# Redesigning a nanobody against a NifU N-terminal domain protein

The target is the NIF system FeS cluster assembly NifU N-terminal domain-containing protein from Nevskiales.

Target sequence: MSIEHGIDPANPFDYPQPIWSRFERCVGEAAERAGRFADGTPGVAEGRAGTPAARSVLELQLRFDGERVADARFRAYGCPSSIAVGSWIADWSIGRSASELAGLNARQLREVLEIPEDRAHCALMGEDAIKALLARRSQSSTQT

Starting nanobody, numbered sequentially along the chain: EVQLVESGGGLVQAGGSLRLSCVASGITIGNHRMAWYRQPPGNERDWVATIYQVFTVYADSVKGRFTVSRDNAKNTLYLQMNSLEPEDTATYYCWDKARDIWGQGTLVTVSS

Here is the predicted structure of the unmutated complex.
């Protein structure tokens, strides 16, 4: 077999472990939070960032119970960094209020996931998805 | 009509090797997410390995022994199984995520 000491054919591009471990879980057995909530599920806010033309898209759904996130779902398309960003945000959001979610920024994402500079657009996509979600939720809650 | 058909299963002694094939028809498998699962006798279906674009990921129990690959010219997904153990005895299924379709399965029996 081709696996030798010091070589990992499963991670051939040497992605940082925070990215690679989340990617592995998301495409393997432990695909927690991947997907969408059933249509009509109460308390769900959603946001989207990225474009199919850029081959990088993040869809994020957060289910609020009162002021705090009780559950999350995401779908991400793109490289392992894009998938890891979606996975991390979904986990990070649990238990947080809208004001706490607003504090998320791309620098934080790059630091916690060790996102390399040539993949910085994935962190920006994560920030944009949260911002879009909060803007949509604020408009819906305020007007009705 | 979209189908996935597994083949290559059989009886093999512990330590041996088998290569499973999953031929797709009615679809082009491309770079999309596909996976192998297995169902041991009397048990639930367990994830084995996933291929997504150029990336492959494996369950801990098969890392270093199993290799997933695909040949787009033949529209075929492969599972190379080496150093087989009796615990690998199961019906093996391929799965296409985009269409959520499964093959009929191919039985692998590993004897002591």
């Amino acid at each position: 077999m081709s696996i030798e000491h010091g070589i990992d054919p499963a991670n051939p591009f040497d992605y940082p472990q925070p990215i690679w471990s989340r990617f592995e879980r998301c495409v393997g057995e432990a695909a927690e939070r991947a997907g969408r909530f059933a249509d009509g599920t109460p308390g769900v806010a959603e946001g989207r960032a990225g474009t199919p033309a850029a081959r990088s898209v993040l869809e994020l759904q957060l289910r609020f119970d009162g002021e705090r996130v009780a559950d999350a779902r995401f779908r991400a398309y793109g490289c392992p960094s894009s998938i890891a960003v979606g996975s991390w945000i979904a986990d990070w959001s649990i238990g947080r209020s809208a004001s706490e979610l607003a504090g998320l920024n791309a620098r934080q994402l790059r630091e916690v996931l060790e996102i390399p500079e040539d993949r910085a657009h994935c962190a920006l996509m994560g920030e944009d998805a949260i911002k879009a979600l909060l803007a949509r939720r604020s408009q819906s809650s305020t007007q009705t | 009509e979209v189908q996935l058909v597994e083949s290559g299963g059989g009886l093999v002694q512990a330590g041996g090797s088998l290569r499973l094939s999953c031929v797709a028809s009615g679809i082009t498998i491309g770079n999309h997410r596909m996976a192998w699962y297995r169902q041991p006798p009397g048990n639930e279906r367990d994830w084995v390995a996933t291929i997504y674009q150029v990336f492959t990921v494996y369950a801990d129990s098969v890392k270093g022994r199993f290799t997933v690959s695909r040949d787009n010219a033949k529209n075929t997904l492969y599972l190379q199984m080496n150093s087989l153990e009796p615990e690998d005895t199961a019906t093996y299924y391929c799965w296409d995520k985009a269409r959520d379709i499964w093959g009929q399965g191919t039985l692998v029996t590993v004897s002591s």

Everything said here about structure and binding is a computational prediction; none of it has been measured in a laboratory.

## R33M, T50W and V54I

This variant changes three nanobody residues. R33, in CDR1, packs against the target's V27. T50, in CDR2, packs on V27 too, and its side chain hydrogen-bonds to that residue's backbone. V54, further along CDR2, rests on the target's F13.

Against the target, R33M, T50W and V54I together make for a worse predicted binder, so the starting design remains the reference. The model finds no placement reliable enough to read new contacts from. One plausible factor is size: tryptophan is far bulkier than the threonine that sits close to V27.

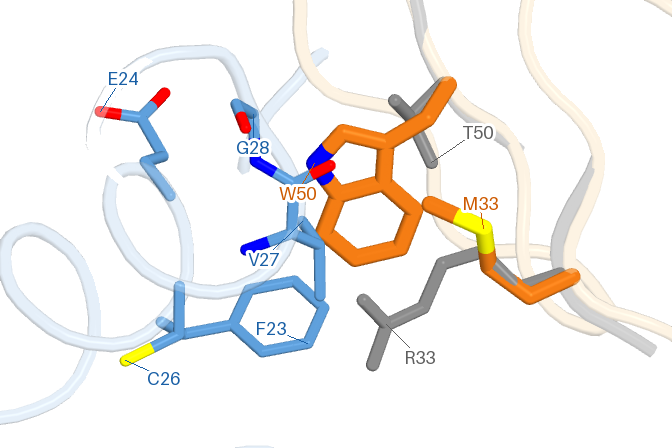
Close-up of R33M and T50W, with the variant laid onto the earlier design's pose: old side chains gray, new ones orange, and target residues F23, E24, C26, V27 and G28 blue. In every panel, a dashed line is a polar contact in that particular model; a bond that most other predictions lack is treated as absent in the text.

## Q53D, T56W and V57L

All three mutations fall in CDR2. In the reference, Q53 grazes the target's G78 and T56 grazes A10, while V57 packs firmly on E24 and V27.

When introduced into this binder, the trio is predicted to impair binding to the target, and the reference stays put. The variant's pose is too uncertain to show what D53, W56 or L57 would touch. Leucine is as greasy as valine, so the loss has no obvious explanation there, and the contacts can't say which mutation matters.

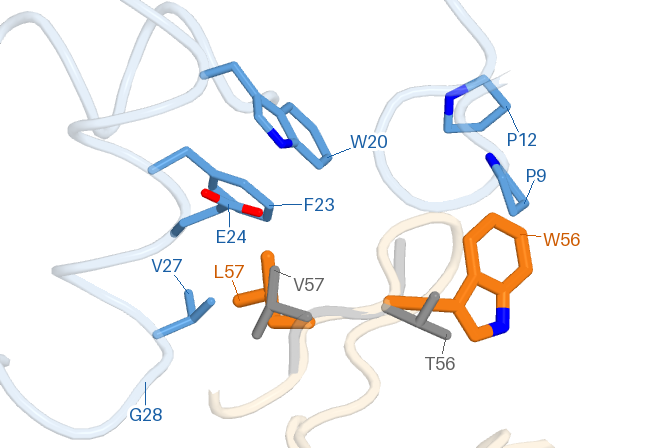
Close-up of T56W and V57L, laid onto the earlier design's pose, with target residues P9, P12, W20, F23, E24, V27 and G28.

## R33Y, F55Y and V57E

R33 again gives up its place on the target's V27. F55, in CDR2, is the reference's most connected side chain, packing on the target's F13, Y15, W20, F23 and P80. V57 lies against the target's E24 and V27.

Checked in silico, R33Y, F55Y and V57E look like a binder downgrade, and the starting design is kept. No dependable interface emerges from the model. A likely contributor is charge: V57E would bring a negative side chain to a spot beside the target's own negative E24.

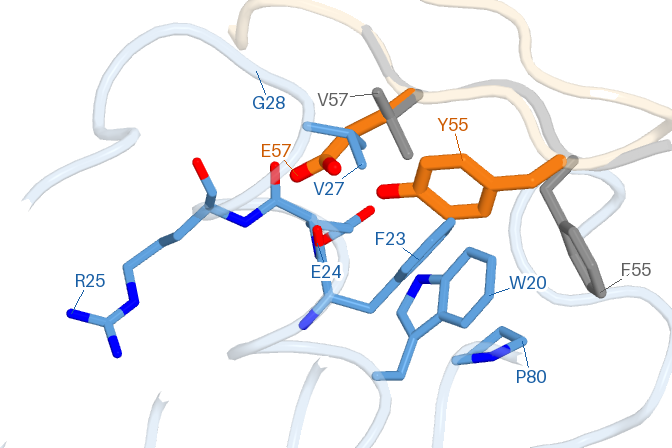
Close-up of F55Y and V57E, laid onto the earlier design's pose, with target residues W20, F23, E24, R25, V27, G28 and P80.

## F55T and V57P

The same two CDR2 positions change again, this time without a CDR1 mutation. F55 covers the aromatic and proline surface formed by the target's F13, Y15, W20, F23 and P80; V57 packs on E24 and V27.

Against the target, F55T with V57P makes for a worse predicted binder, leaving the reference as it was. The new side chains can't be placed with confidence. Threonine is small and partly polar, so it probably can't cover the greasy surface that phenylalanine did, though V57P may share the blame.

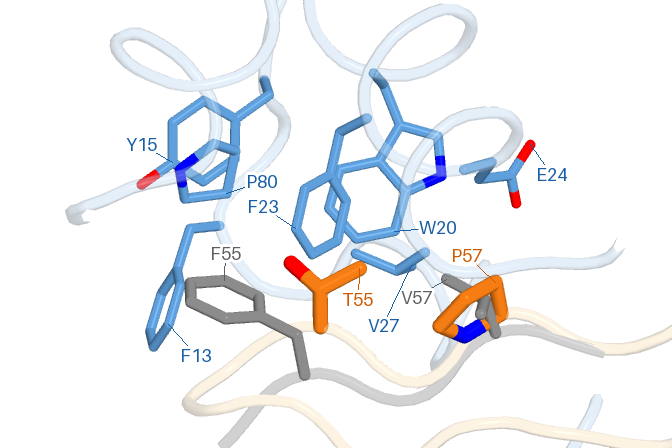
Close-up of F55T and V57P, laid onto the earlier design's pose, with target residues F13, Y15, W20, F23, E24, V27 and P80.

## F55Y, K97Y and A98W

F55 changes to tyrosine once more, now alongside two CDR3 mutations. K97 and A98 have no lasting contact with the target in the reference.

When introduced into this binder, F55Y, K97Y and A98W are predicted to improve binding to the target by a large margin. All three carry forward into the new reference.

The pose shifts. Y55 keeps W20, F23 and P80 but exchanges F13 and Y15 for P12. Y97 packs on the target's R75, and its side chain hydrogen-bonds to the backbone of A76. W98 packs on E59, R75 and A76, while its own backbone hydrogen-bonds to R75. Elsewhere, Y52 gains the target's Y77 and V54 loses F13. The gain probably owes much to the large aromatic side chains giving CDR3 a footing on the target, but the three mutations aren't separated here.

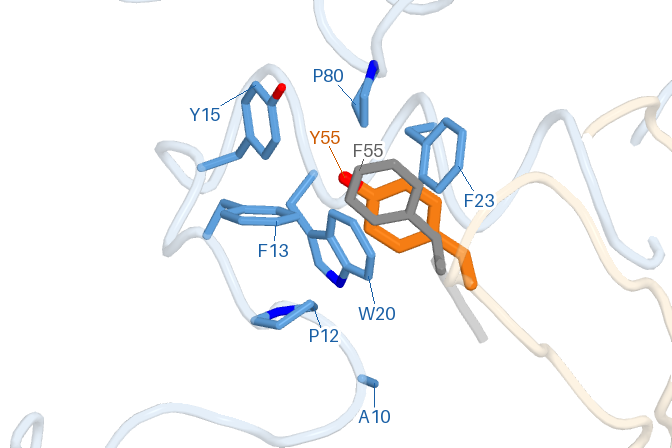
Close-up of F55Y, with target residues A10, P12, F13, Y15, W20, F23 and P80.

## G30S, Y55F and W98A

G30, in CDR1, has no steady target contact. Y55 packs on the target's P12, W20, F23 and P80. W98 covers E59, R75 and A76 and adds its backbone hydrogen bond to R75.

Checked in silico, G30S, Y55F and W98A look like a severe binder downgrade. None is kept. The modelled pose is too unsure to give contacts for the new residues. Alanine is much smaller than tryptophan, so losing the broad CDR3 contact is a reasonable suspect.

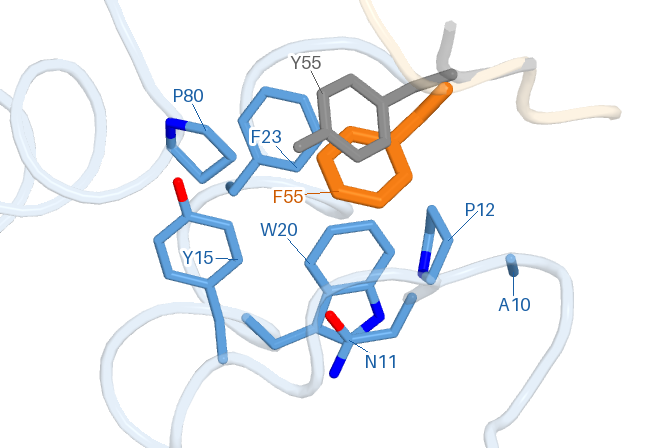
Close-up of Y55F, laid onto the earlier design's pose, with target residues A10, N11, P12, Y15, W20, F23 and P80.

## Q53G, Y97K and W98A

In the reference, the side chain of Q53 now hydrogen-bonds to the backbone of the target's G78. Y97 packs on R75 and bonds to the backbone of A76, and W98 packs on E59, R75 and A76.

Against the target, Q53G, Y97K and W98A make for a much worse predicted binder, and the reference doesn't change. No trustworthy contacts can be listed for the variant. K97 would place a positive charge near the target's positive R75, which may add to the loss of aromatic packing.

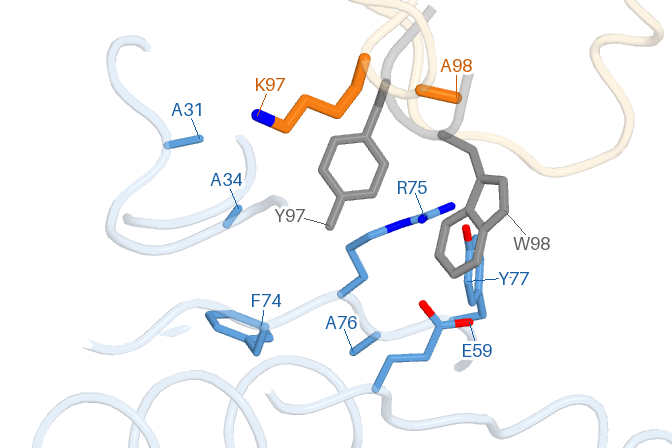
Close-up of Y97K and W98A, with target residues A31, A34, E59, F74, R75, A76 and Y77.

## T50R, Y55D and V57W

These are three CDR2 mutations. T50 packs on the target's V27 and hydrogen-bonds to its backbone, Y55 packs on P12, W20, F23 and P80, and V57 packs on E24.

When introduced into this binder, T50R, Y55D and V57W are predicted to impair binding to the target greatly, so they are set aside. The model gives no clear view of the altered loop. Y55D is an easy suspect, since it swaps an aromatic ring for a charge opposite a largely nonpolar surface, but the other two could matter as much.

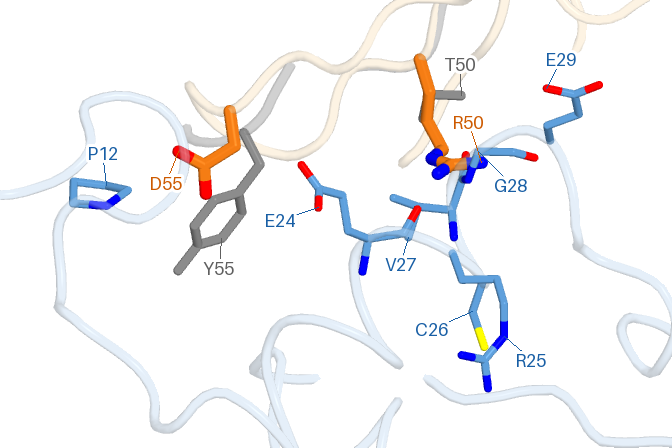
Close-up of T50R and Y55D, laid onto the earlier design's pose, with target residues P12, E24, R25, C26, V27, G28 and E29.

## Y55W and W98T

One aromatic replaces another at CDR2 position 55, where Y55 packs on the target's P12, W20, F23 and P80. In CDR3, W98 gives up its place on E59, R75 and A76.

Checked in silico, Y55W with W98T looks like a large binder downgrade, and the reference holds. This time the contacts can be read. W55 packs well, on F13, W20, F23, C79 and P80, but T98 keeps no steady contact. Y52 also loses the target's Y77, and Y97 loses R75. The damage seems to lie mostly around CDR3, where threonine is too small to replace tryptophan's contacts.

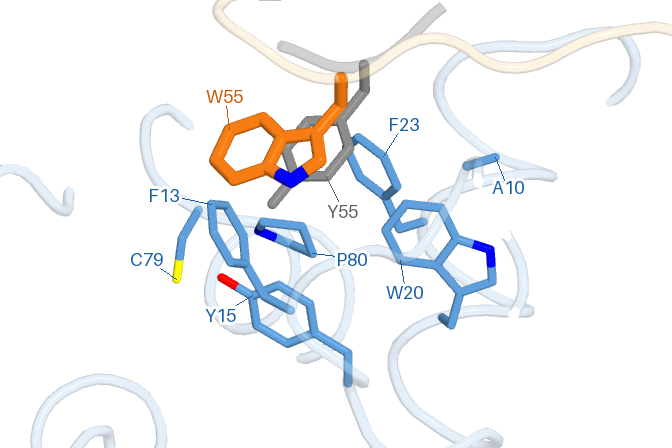
Close-up of Y55W, with target residues A10, F13, Y15, W20, F23, C79 and P80.

## T56Y and V57I

T56, in CDR2, has no steady contact in the reference, and its neighbour V57 packs only on the target's E24.

Against the target, T56Y with V57I makes for a better predicted binder. Both mutations join the reference.

Y56 merely brushes the target's A10, whereas I57 packs on W20, E24 and V27. Isoleucine is slightly larger than valine and just as greasy, which suits the added contact with W20 and V27. The contacts therefore point towards V57I, but no separate test divides the credit.

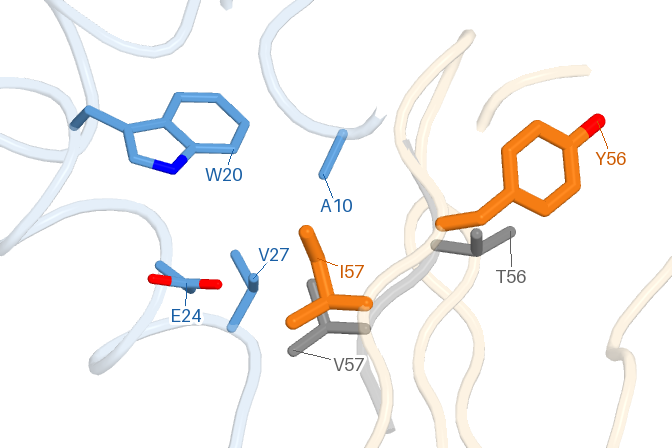
Close-up of T56Y and V57I, with target residues A10, W20, E24 and V27.

## Y55W and W98N

Y55 still packs on the target's P12, W20, F23 and P80. W98 now touches the target's V57 as well as E59, R75 and A76, and keeps its backbone hydrogen bond to R75.

When introduced into this binder, Y55W and W98N are predicted to impair binding to the target severely; the reference is retained. W55 again packs broadly, on F13, Y15, W20, F23 and P80, and V54 regains F13. N98, however, only skims R75, Y52 loses Y77, and Q53 loses its hydrogen bond to G78. A small polar asparagine probably can't stand in for tryptophan's wide aromatic surface.

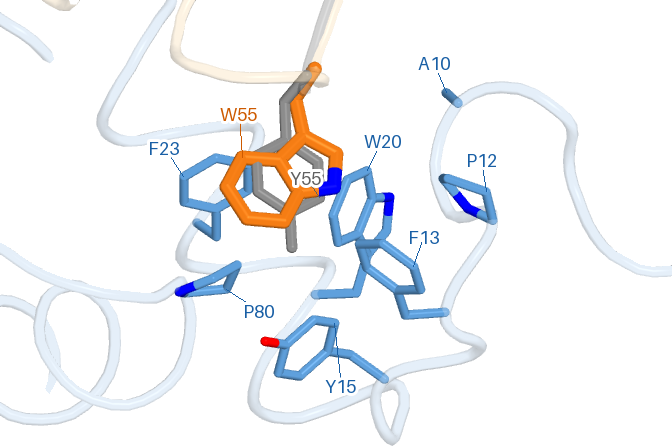
Close-up of Y55W, with target residues A10, P12, F13, Y15, W20, F23 and P80.

## T50E, V54I and I57V

T50 retains its packing and hydrogen bond at the target's V27. V54 lightly touches P12 and F13, and I57 packs on W20, E24 and V27.

Checked in silico, T50E, V54I and I57V look like a marked binder downgrade, and nothing is carried over. The pose is not settled enough to reveal new contacts. At position 50, a larger, charged side chain is probably a poor substitute for a small threonine lying against nonpolar V27.

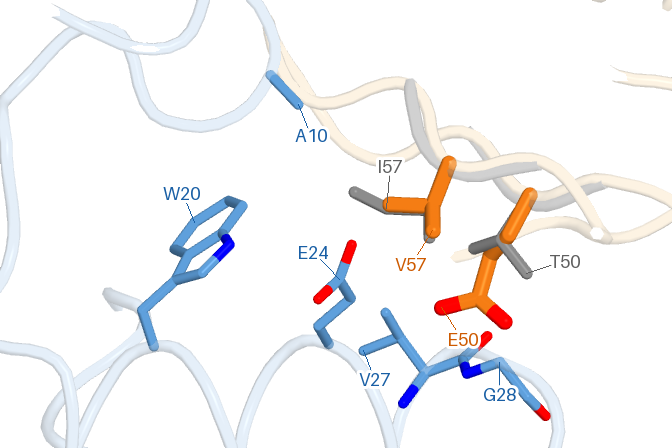
Close-up of T50E and I57V, laid onto the earlier design's pose, with target residues A10, W20, E24, V27 and G28.

## R33K, Y52R and Y97F

R33 packs on the target's V27, and in this reference its side chain also hydrogen-bonds to the backbone of C26. Y52, in CDR2, packs on F23, Y77 and I83 and bonds to the backbone of G78. Y97 packs on R75 and bonds to the backbone of A76.

Against the target, R33K, Y52R and Y97F make for a far worse predicted binder, so the reference is unaltered. The variant's contacts can't be established. Y52R would put a charge among mostly nonpolar neighbours, and Y97F removes the hydroxyl needed for the side-chain hydrogen bond; either could hurt.

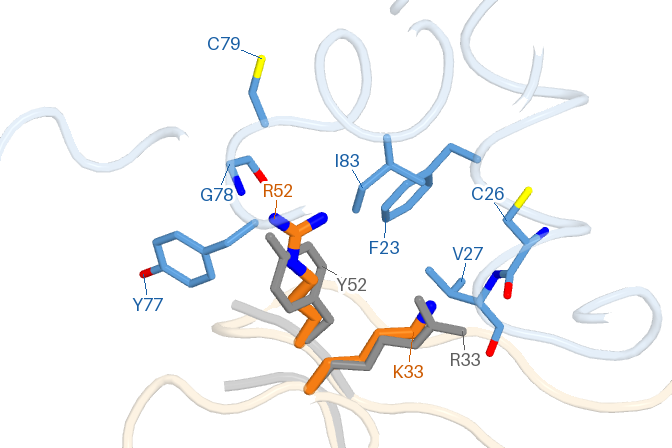
Close-up of R33K and Y52R, laid onto the earlier design's pose, with target residues F23, C26, V27, Y77, G78, C79 and I83.

## R33P, Y52F and I57F

R33 and Y52 each combine packing with a side-chain hydrogen bond, to the backbones of the target's C26 and G78 respectively. I57 packs on W20, E24 and V27.

When introduced into this binder, R33P, Y52F and I57F are predicted to impair binding to the target heavily, and the reference survives. The pose shifts. P33 still packs on V27, F52 keeps F23 and I83 but loses Y77, and F57 packs on F23, E24 and V27. N31, H32 and W98 all gain contact with Y77. Both hydrogen bonds are gone, as expected for side chains that can't form them, and the new packing apparently doesn't compensate.

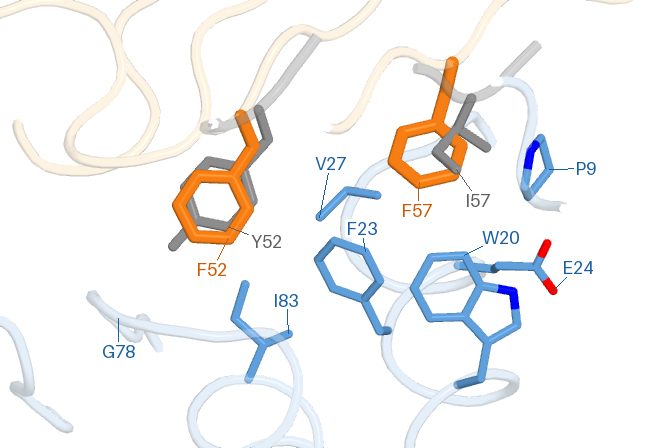
Close-up of Y52F and I57F, with target residues P9, W20, F23, E24, V27, G78 and I83.

## R33K, Y55F and Y56F

These are mild substitutions. R33 packs on the target's V27 and bonds to C26, Y55 packs on P12, W20, F23 and P80, and Y56 just reaches A10.

Checked in silico, R33K, Y55F and Y56F nonetheless look like a large binder downgrade, and the reference stands. With no reliable pose, the contacts don't explain why. Lysine keeps the positive charge and both phenylalanines keep their rings, so the loss may reflect arginine's particular hydrogen bonding or the missing hydroxyls.

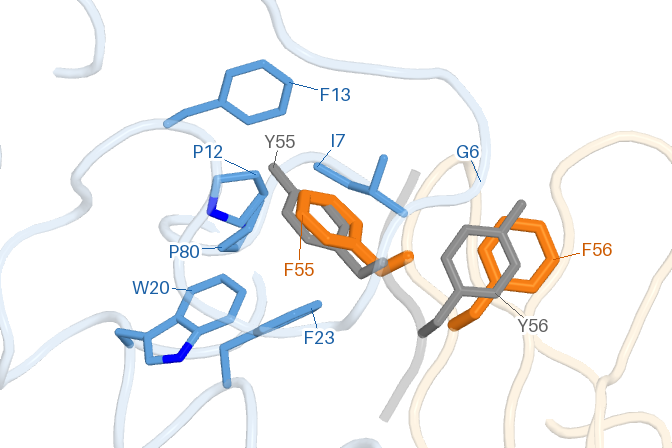
Close-up of Y55F and Y56F, with target residues G6, I7, P12, F13, W20, F23 and P80.

## Y55F, Y97K and W98A

This variant restores the starting residues at three positions while keeping Y56 and I57. Y55 packs on the target's P12, W20, F23 and P80; Y97 on R75, with a bond to A76; and W98 on V57, E59, R75 and A76.

Against the target, Y55F, Y97K and W98A make for a much worse predicted binder, and the reference keeps all three aromatics. The new contacts are unresolved. The result supports the value of Y55, Y97 and W98 as a set, plausibly through the aromatic packing that K97 and A98 can't supply.

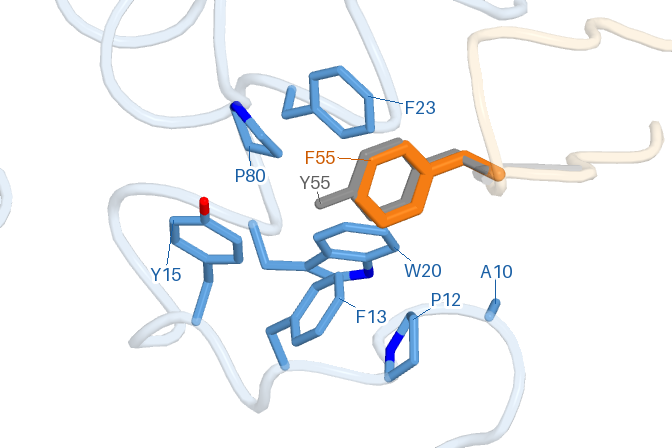
Close-up of Y55F, laid onto the earlier design's pose, with target residues A10, P12, F13, Y15, W20, F23 and P80.

## Y55F and I57V

Two CDR2 positions return to their starting residues while CDR3 stays intact. Y55 packs on the target's P12, W20, F23 and P80, and I57 on W20, E24 and V27.

When introduced into this binder, Y55F and I57V are predicted to impair binding to the target by a wide margin, so neither is adopted. F55 actually packs on one more residue, F13, and V54 regains F13 too. V57 keeps only V27. The smaller valine may explain that local loss, but the contacts don't fully account for so large a drop.

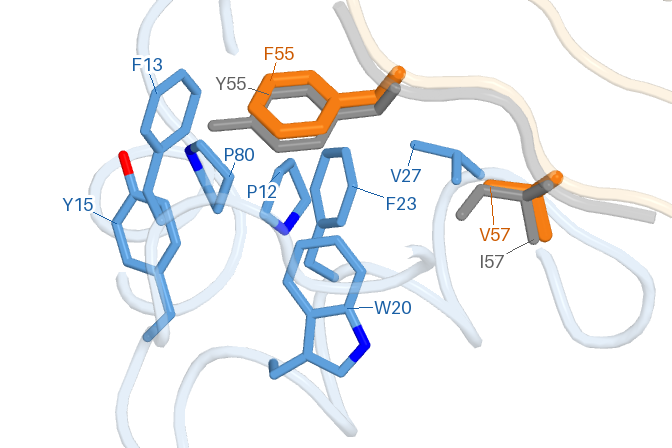
Close-up of Y55F and I57V, with target residues P12, F13, Y15, W20, F23, V27 and P80.

## The best design and what the target wants

The best predicted design carries F55Y, T56Y, V57I, K97Y and A98W. It ranks far ahead of the start, though its modelled interface earns only moderate confidence.

Final nanobody sequence: EVQLVESGGGLVQAGGSLRLSCVASGITIGNHRMAWYRQPPGNERDWVATIYQVYYIYADSVKGRFTVSRDNAKNTLYLQMNSLEPEDTATYYCWDYWRDIWGQGTLVTVSS

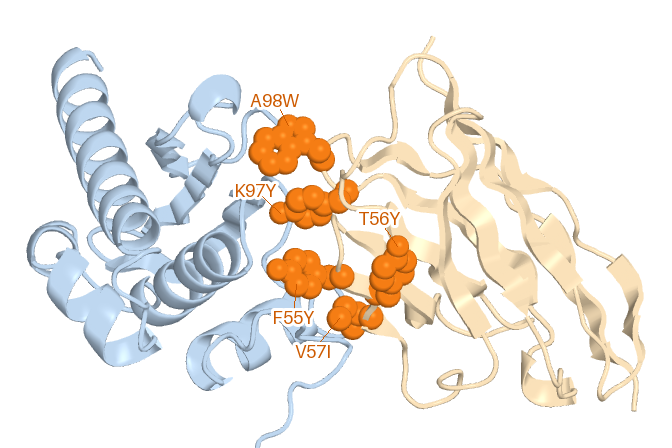
The whole final complex, with the target pale blue, the nanobody pale orange, and the side chains that differ from the start shown as orange spheres.

The predictions favor a binder that grips this target from two sides. In CDR3, position 98 wants a large aromatic: W98 reaches the target's V57, E59, R75 and A76, and every variant replacing it with alanine, threonine or asparagine fares far worse, always with other changes present. Position 97 favors tyrosine, which can pack on R75 and bond to A76. Lysine and phenylalanine there both appear only in losing combinations.

In CDR2, position 55 needs an aromatic ring over the target's P12, W20, F23 and P80. Tyrosine is the favored choice, though its edge over phenylalanine or tryptophan is never isolated. Position 57 suits a compact greasy side chain, with isoleucine the best supported; glutamate, beside the target's E24, is best avoided. Tyrosine at 56 belongs to the best design, but its own contribution is unclear.

The remaining contacts seem worth preserving: R33 at C26 and V27, a small threonine at 50 against V27, Y52 among F23, Y77, I83 and G78, and Q53 at G78. Every change tried at these positions comes with a predicted loss, but always in company, so this is a reason for caution rather than proof that each residue is essential.